Engineer: The target is acetate--CoA ligase (ADP-forming) from Thermoplasmata: MEKVEIGKGKIRKVLSIAKKEGRSQLLGTEAKEIMLAAGLDVPPFEVVDDIEDAVRAAEKIGYPVVMKVVSEDIIHKTDIGGVFLDLDDENEVMEAFEAMKRNIRLYAPKADVRGVEITKMLPPGIEVIIGVTTDSSFGKVVMFGLGGIYVEVLKDVAFRVLPVTKNEIRRMMREVNSYPLLLGVRGEKRKDIEAVVDAIYRIGVLANEFPEIVELDVNPLVVYEKGAKVLDGRITIKVKK

The starting minibinder is: MSFADRYADEDARFKAWLYFKLVGLIKMYKEVLEKIRKEGSSEENERKAKALEKAIKELEKQIEELEQ

Predicted structure:
């Protein structure tokens, strides 16, 4: 019933870049650009090439920030020192940037590095996963859960075949056995369920509008008393080959 | 180090996504299979059930392969 608009022009532009390069996996930063254009709450981030721009980006975004290498060739970024957390001031950003450059030279010298991502470090919240996959028989399927032990031990995942309404999404969420954790327990406040509903709905619209998106996940989406923010995301597209 | 966990290795997140996806698809296939079995026997329903059972088995194998 309720309809949302997404930034289709921006989404097409990001997708076309990956297609022209023959990439089925978008960079994490590209996935976040698409999610932002779809109307999800993506914390501010910038991709920079030098130390002066890293400091300017961090000051604009606001400390603390996270610094990550941007490269599809570096799979285990933390193993090579390609991720720095909790950077609280200019000096920490500068030291992290120099350390990151050195680590890339030493441990991943052949990697295609596209830049350095500076992003706002998020406060704690309840983490959930939203996902879409494409099934040969049922088409696009949206999935929801809290992740971690709730999925791995308890198999606690809910699903729907797209398209879905917001009411169907609310029902899907309540089918997850761990759903009460979002309602708050003993002294904790209710989390913003409607922000999660809106995020799932927008992800569903995105997946239906762009059939070339064959898989997408927001992992995690961090849920607060007010709002829900994308911590990380991934998009896989079908590329002609 | 709760902050560190949120920004953990992207490879670990991808593996967690694969597990999440496989669990969800298995659950969906089992629910569809249950509905088909309640409708009773027909040539079409038998063919669908066989296909679903095969797909579930393959997904369960993929989960086993994700371990290390």
């Amino acid at each position: 019933m309720e309809k949302v608009e997404i930034g289709k022009g921006k989404i097409r532009k990001v997708l076309s870049i990956a297609k022209k390069e023959g990439r089925s996996q978008l960079l994490g930063t590209e996935a976040k650009e698409i999610m932002l254009a779809a109307g999800l709450d993506v914390p501010p981030f910038e991709v920079v090439d030098d130390i002066e721009d890293a400091v300017r980006a961090a000051e604009k975004i606001g400390y603390p920030v996270v610094m990550k290498v941007v490269s599809e060739d570096i799979i285990h970024k933390t193993d090579i020192g390609g991720v720095f957390l909790d950077l609280d001031d200019e000096n920490e950003v500068m030291e992290a940037f120099e350390a990151m450059k050195r680590n890339i030279r030493l441990y991943a010298p052949k990697a295609d590095v596209r830049g350095v991502e500076i992003t706002k470090m998020l406060p704690p919240g309840i983490e959930v996963i939203i996902g879409v996959t494409t099934d040969s028989s049922f088409g696009k399927v949206v999935m929801f859960g809290l992740g971690g032990i709730y999925v791995e031990v308890l198999k606690d995942v809910a699903f729907r075949v797209l398209p879905v309404t917001k009411n169907e999404i609310r029902r899907m969420m309540r089918e997850v056995n761990s759903y009460p954790l979002l309602l708050g327990v003993r002294g904790e406040k209710r989390k913003d369920i409607e922000a999660v509903v809106d995020a799932i709905y927008r992800i569903g619209v995105l997946a239906n509008e762009f059939p070339e998106i064959v898989e997408l996940d927001v992992n995690p989406l961090v849920v607060y008393e007010k709002g829900a923010k994308v911590l990380d995301g991934r998009i896989t597209i079908k590329v002609k080959k | 180090m709760s902050f560190a966990d949120r920004y953990a290795d992207e490879d670990a997140r991808f593996k967690a996504w694969l597990y999440f996806k496989l669990v969800g698809l298995i659950k969906m296939y089992k629910e569809v299979l249950e509905k088909i079995r309640k409708e009773g026997s027909s040539e079409e329903n038998e063919r669908k059930a066989k296909a679903l059972e095969k797909a579930i088995k393959e997904l369960e194998k993929q989960i086993e392969e994700l371990e290390q």

Analyst: All structures and effects here are computed predictions, and real binding may differ.

Engineer: What does p.Ala4Leu do in the first round?

Analyst: The modelled interaction gets weaker. Ala4, in the binder's first helix, only grazes the target's Leu85. Leucine leaves no reliable pose, so the cause is unclear.

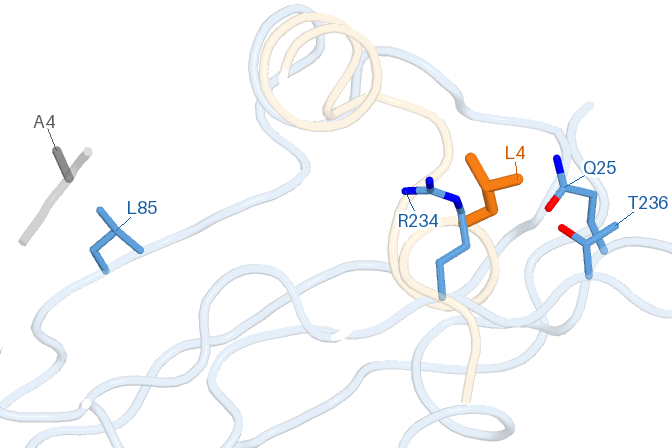
The p.Ala4Leu swap overlaid on the parent's pose near target Leu85, with old side chains gray, new ones orange and target residues blue throughout the close-ups. Here and below, any dashes link polar atoms that lie close in one sampled model; only those that persist from model to model count as bonds in the text.

Engineer: And p.Tyr7Met?

Analyst: It weakens the modelled interaction. Tyr7 rests against the target's Val66, Leu85, Met121 and Leu231 and hydrogen-bonds to the Leu122 backbone. Flexible methionine has neither ring nor hydroxyl, and the binder's placement becomes uncertain.

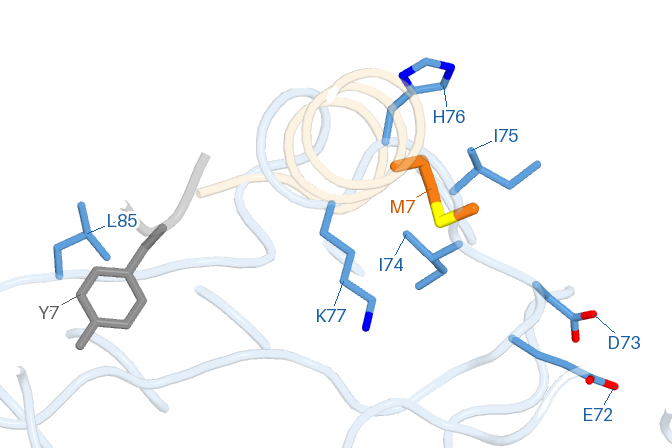
The p.Tyr7Met overlay, with target Ile75, His76 and Leu85.

Engineer: What about p.Arg13Gln?

Analyst: The modelled interaction weakens. Arg13, in the second helix, forms a salt bridge with the target's Asp232. Neutral glutamine cannot, which may be why no dependable pose emerges.

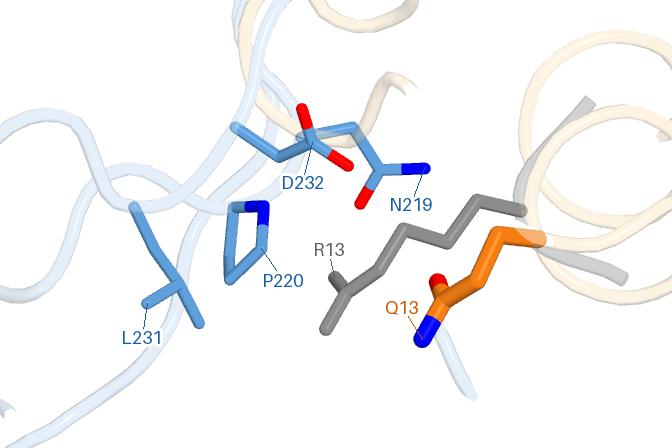
The p.Arg13Gln overlay, with target Asn219 and Asp232.

Engineer: How does p.Tyr7Phe fare?

Analyst: The modelled interaction is weaker, with no trustworthy placement. Phenylalanine keeps the ring but, like methionine, lacks the hydroxyl, suggesting that the hydrogen bond to the target's Leu122 matters.

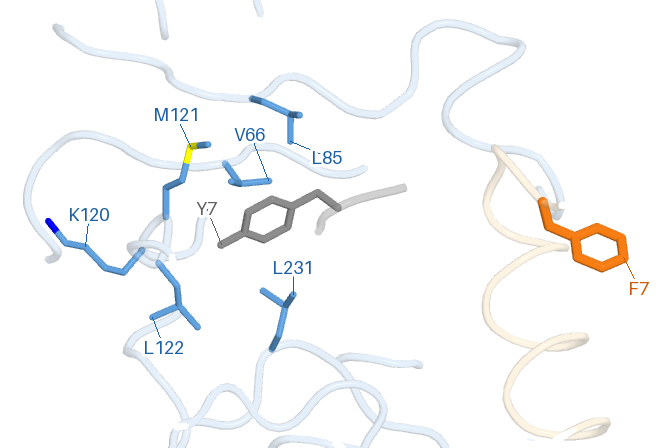
The p.Tyr7Phe overlay, with target Val66, Met121 and Leu122.

Engineer: Next is p.Ala8Thr.

Analyst: That gives a weaker modelled interaction and an unresolved pose. Ala8 just brushes the target's Thr78. Branched threonine suits helices less well, though the contacts offer no explanation.

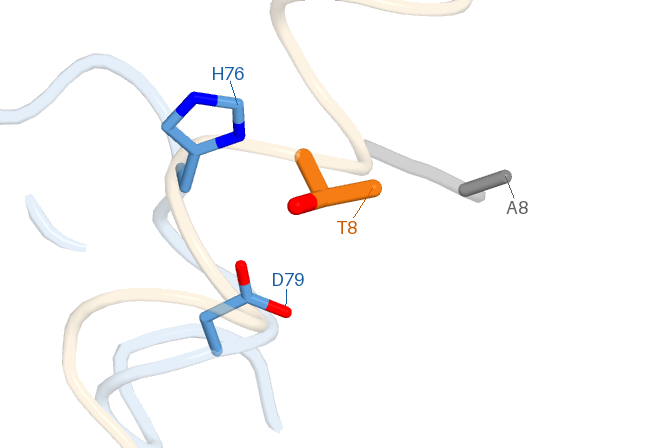
The p.Ala8Thr overlay, with target His76 and Asp79.

Engineer: What happens with p.Arg6Glu?

Analyst: The modelled interaction gets weaker. Arg6 lies against the target's Glu127, so reversing its charge could bring repulsion, but the new pose is too uncertain to tell.

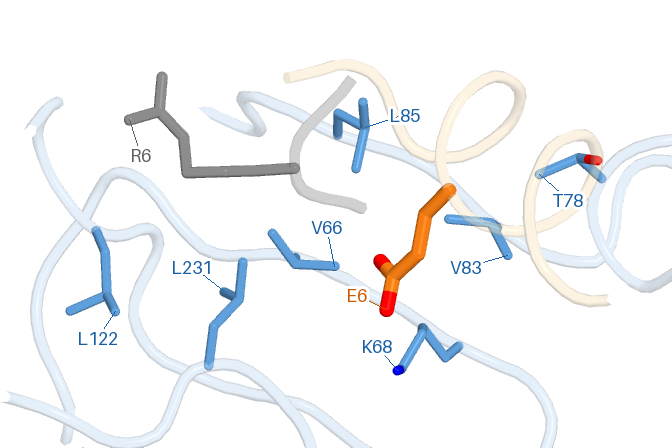
The p.Arg6Glu overlay, with target Lys68, Leu122 and Leu231.

Engineer: And p.Asp9Arg + p.Val32Lys?

Analyst: Together they weaken the modelled interaction. Asp9, in the loop between the helices, hydrogen-bonds to the target's His76, while Val32 meets its Phe138. Both become long and positive, no credible pose remains, and neither swap can be singled out.

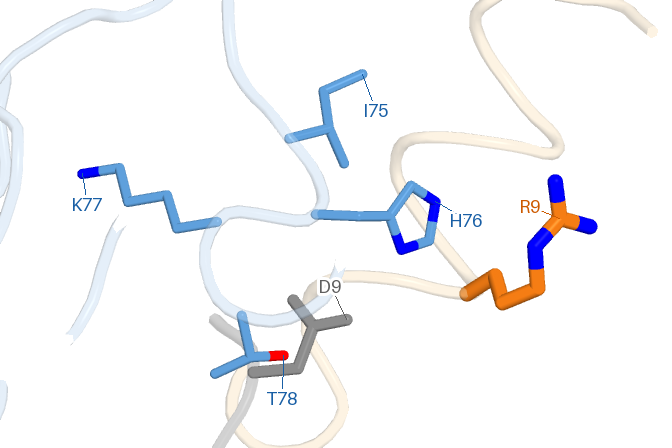
The p.Asp9Arg overlay, with target His76 and Lys77.

Engineer: What does p.Tyr19His give?

Analyst: A weaker modelled interaction. Tyr19 leans on the target's Val151 and Glu152, hydrogen-bonding to the Glu152 backbone and to Lys155. With the smaller histidine, the binder's position is too doubtful to show what is lost.

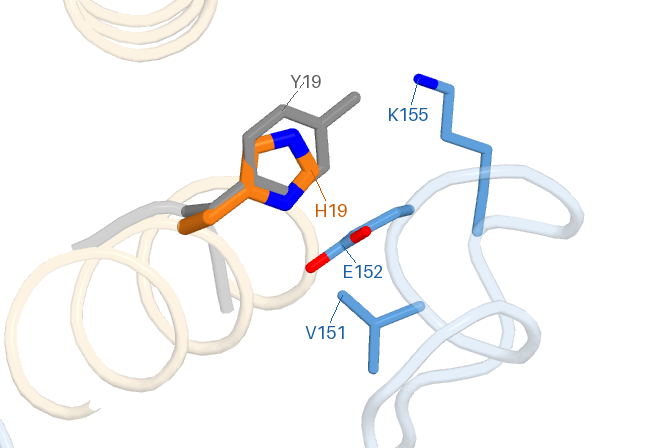
The p.Tyr19His overlay, with target Val151, Glu152 and Lys155.

Engineer: How about p.Arg13Lys + p.Val23Gln?

Analyst: The modelled interaction comes out weaker, without a settled pose. Lysine keeps the charge but lacks arginine's forked tip for pairing with the target's Asp232. Glutamine adds polarity where Val23 meets the target's Lys155 and Val157. Either could be responsible.

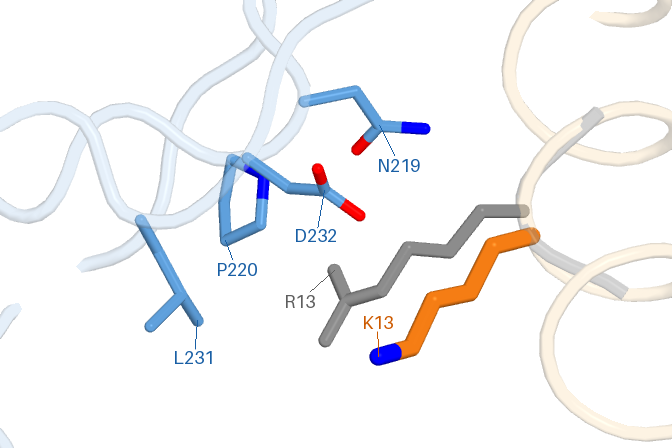
The p.Arg13Lys overlay, with target Asn219 and Asp232.

Engineer: And p.Arg6Phe?

Analyst: It makes the modelled interaction weaker and the placement unreliable. Both replacements for Arg6 remove a positive charge beside the target's Glu127, so that charge probably helps.

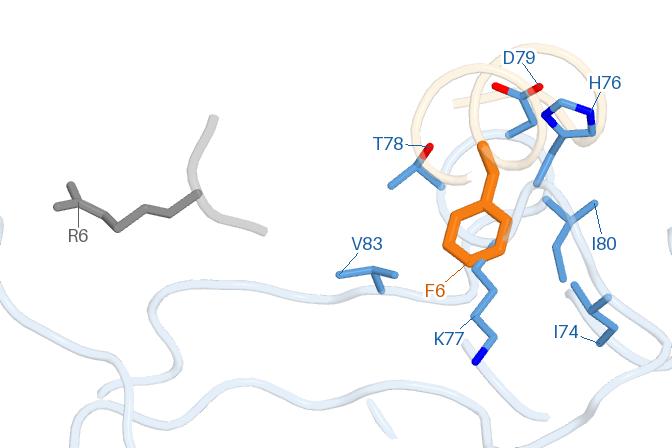
The p.Arg6Phe overlay, with target His76, Lys77 and Thr78.

Engineer: What comes of p.Asp9Ile + p.Gly24Leu?

Analyst: The modelled interaction is about unchanged, so the parent sequence is still the starting one. Ile9 gives up the hydrogen bond to the target's His76 and skims Thr78. Leu24 presses on the target's Met143 and Phe159, which glycine hardly reached. Meanwhile, binder Lys21 and Leu25 lose target Thr133, and Leu25 also loses Met143. Gains and losses may cancel.

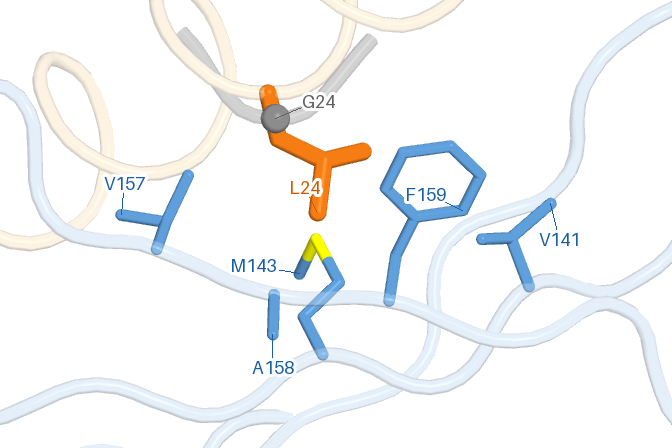
The p.Gly24Leu swap, with target Met143, Val157 and Phe159.

Engineer: What does p.Glu31Tyr do?

Analyst: The modelled interaction gets much stronger, and this becomes the parent sequence. Both residues touch the target's Phe159, so the contacts alone don't explain the gain. An aromatic ring plausibly suits that nonpolar neighbor better than a carboxylate does.

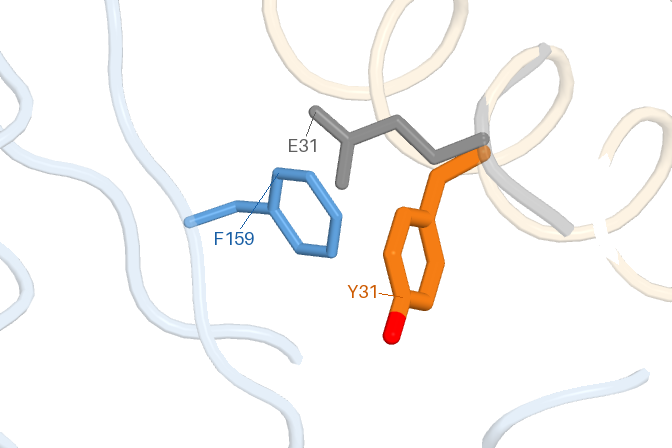
The p.Glu31Tyr swap, with target Phe159.

Engineer: And p.Met28Glu on that parent?

Analyst: The modelled interaction becomes far weaker, with no believable pose. Met28 nestles among the target's Asp135, Phe138, Val141 and Phe159. Glutamate would put a negative charge into a mostly greasy patch beside another acid, a likely mismatch.

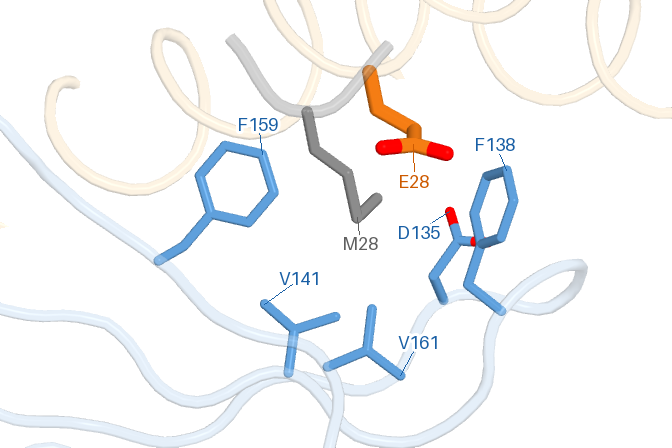
The p.Met28Glu swap, with target Asp135, Phe138, Val141 and Phe159.

Engineer: What about p.Ala16Ile + p.Tyr19Lys?

Analyst: They strengthen the modelled interaction, and both join the parent sequence. Ile16 keeps alanine's light touch on the target's Glu152 and Asn219 and extends it to Ile129 and Val151. Lys19 loses the hydrogen bond to the target's Lys155 but retains tyrosine's other contacts. Binder Trp17 and Lys21 also gain target Met143, while Leu25 loses it. Extra nonpolar surface or a positive charge near Glu152 might help, but the credit cannot be divided.

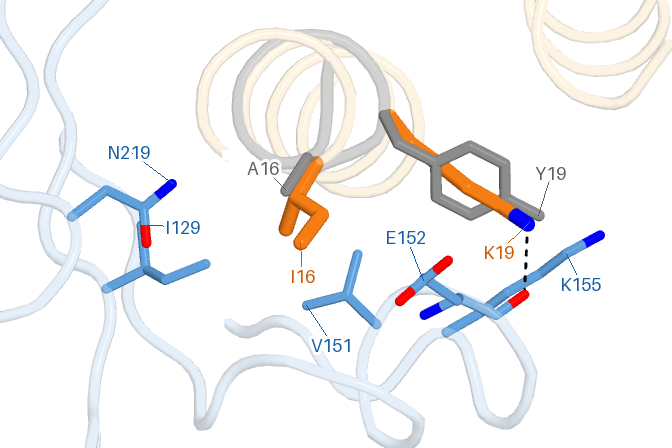
The p.Ala16Ile + p.Tyr19Lys swaps, with target Ile129, Val151, Glu152, Lys155 and Asn219.

Engineer: Next is p.Ala4Asp + p.Phe20Ser.

Analyst: The modelled interaction weakens sharply. Phe20 fills a site formed by the target's Ile129, Met143, Phe144, Gly145, Val151 and Val157, of which serine retains only Val151. Asp4 sits closer against the target's Leu85, an awkward neighbor for a charge. Among other shifts, binder Tyr31 loses target Phe159. Emptying the hydrophobic site is the likelier cause, though it is not isolated.

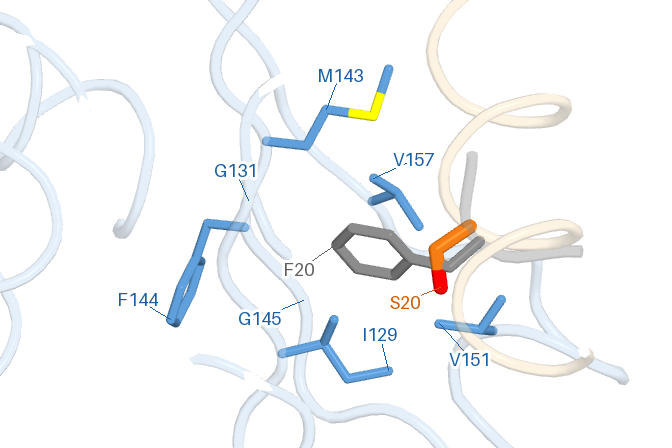
The p.Phe20Ser swap, with target Ile129, Met143, Phe144, Val151 and Val157.

Engineer: How does p.Lys19Ser + p.Lys27Glu turn out?

Analyst: The modelled interaction holds roughly steady, and neither swap is kept. Ser19 loses the target's Glu152 and scarcely reaches Val151. Glu27 stays against the target's Phe159 but drops lysine's hydrogen bonds to the Lys155 and Val157 backbones. New contacts, binder Tyr31 with target Phe138 and binder Lys48 with target Ser137, may compensate. Neither lysine looks essential.

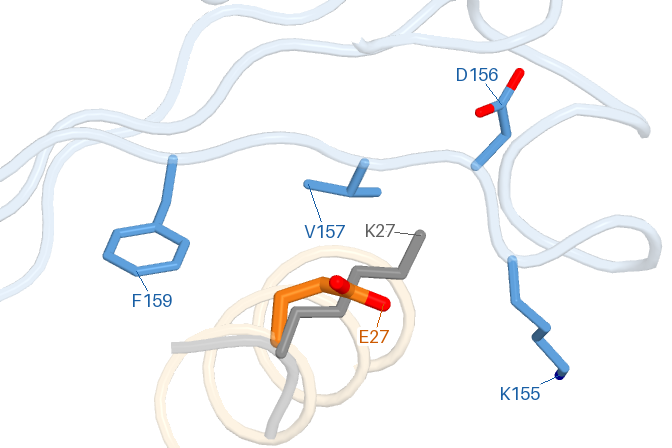
The p.Lys27Glu swap, with target Lys155, Val157 and Phe159.

Engineer: And p.Phe14Met?

Analyst: There is little change in the modelled interaction, so the parent sequence stays. Methionine lies against the target's Arg234 as phenylalanine did, suggesting that a ring is optional there. Nearby, binder Glu10 loses a salt bridge to target Lys68 but also escapes the like charge of Asp232.

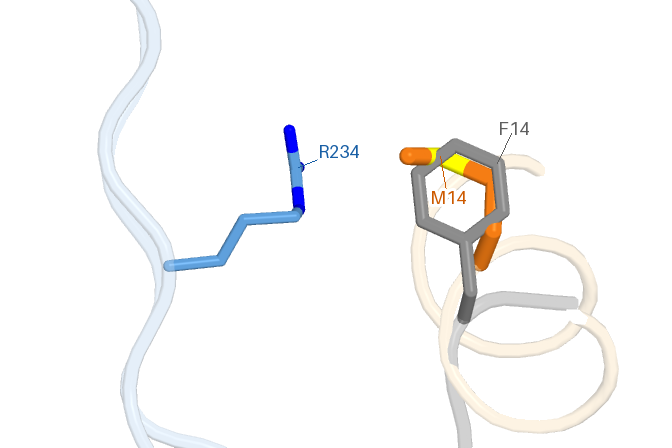
The p.Phe14Met swap, with target Arg234.

Engineer: Which design is best overall?

Analyst: The one carrying p.Ala16Ile + p.Tyr19Lys + p.Glu31Tyr, with a confident predicted interface and a far stronger modelled interaction than the start: MSFADRYADEDARFKIWLKFKLVGLIKMYKYVLEKIRKEGSSEENERKAKALEKAIKELEKQIEELEQ

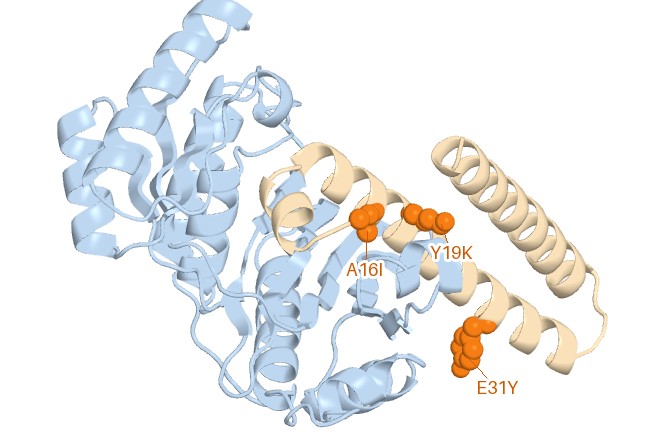
The whole final complex, with the target pale blue, the binder pale orange and side chains that differ from the start as orange spheres.

Engineer: What does this target want from a binder?

Analyst: The predictions favor large, uncharged side chains along the second helix: Phe20 in the hydrophobic site around the target's Ile129 and Met143, Met28 by its Phe138 and Val141, and Tyr31 against its Phe159. They also favor specific polar pairings, namely the Tyr7 hydroxyl with the target's Leu122 backbone, Arg6 with its Glu127, and Arg13 with its Asp232. Ile16 and Lys19 help as a pair.

Binder position 14 accepts methionine, and positions 9, 19, 24 and 27 tolerate some paired swaps. The predictions argue against acids at 6, 28 and 31, histidine at 19, larger residues replacing Ala4 or Ala8, and probably a small polar residue at 20.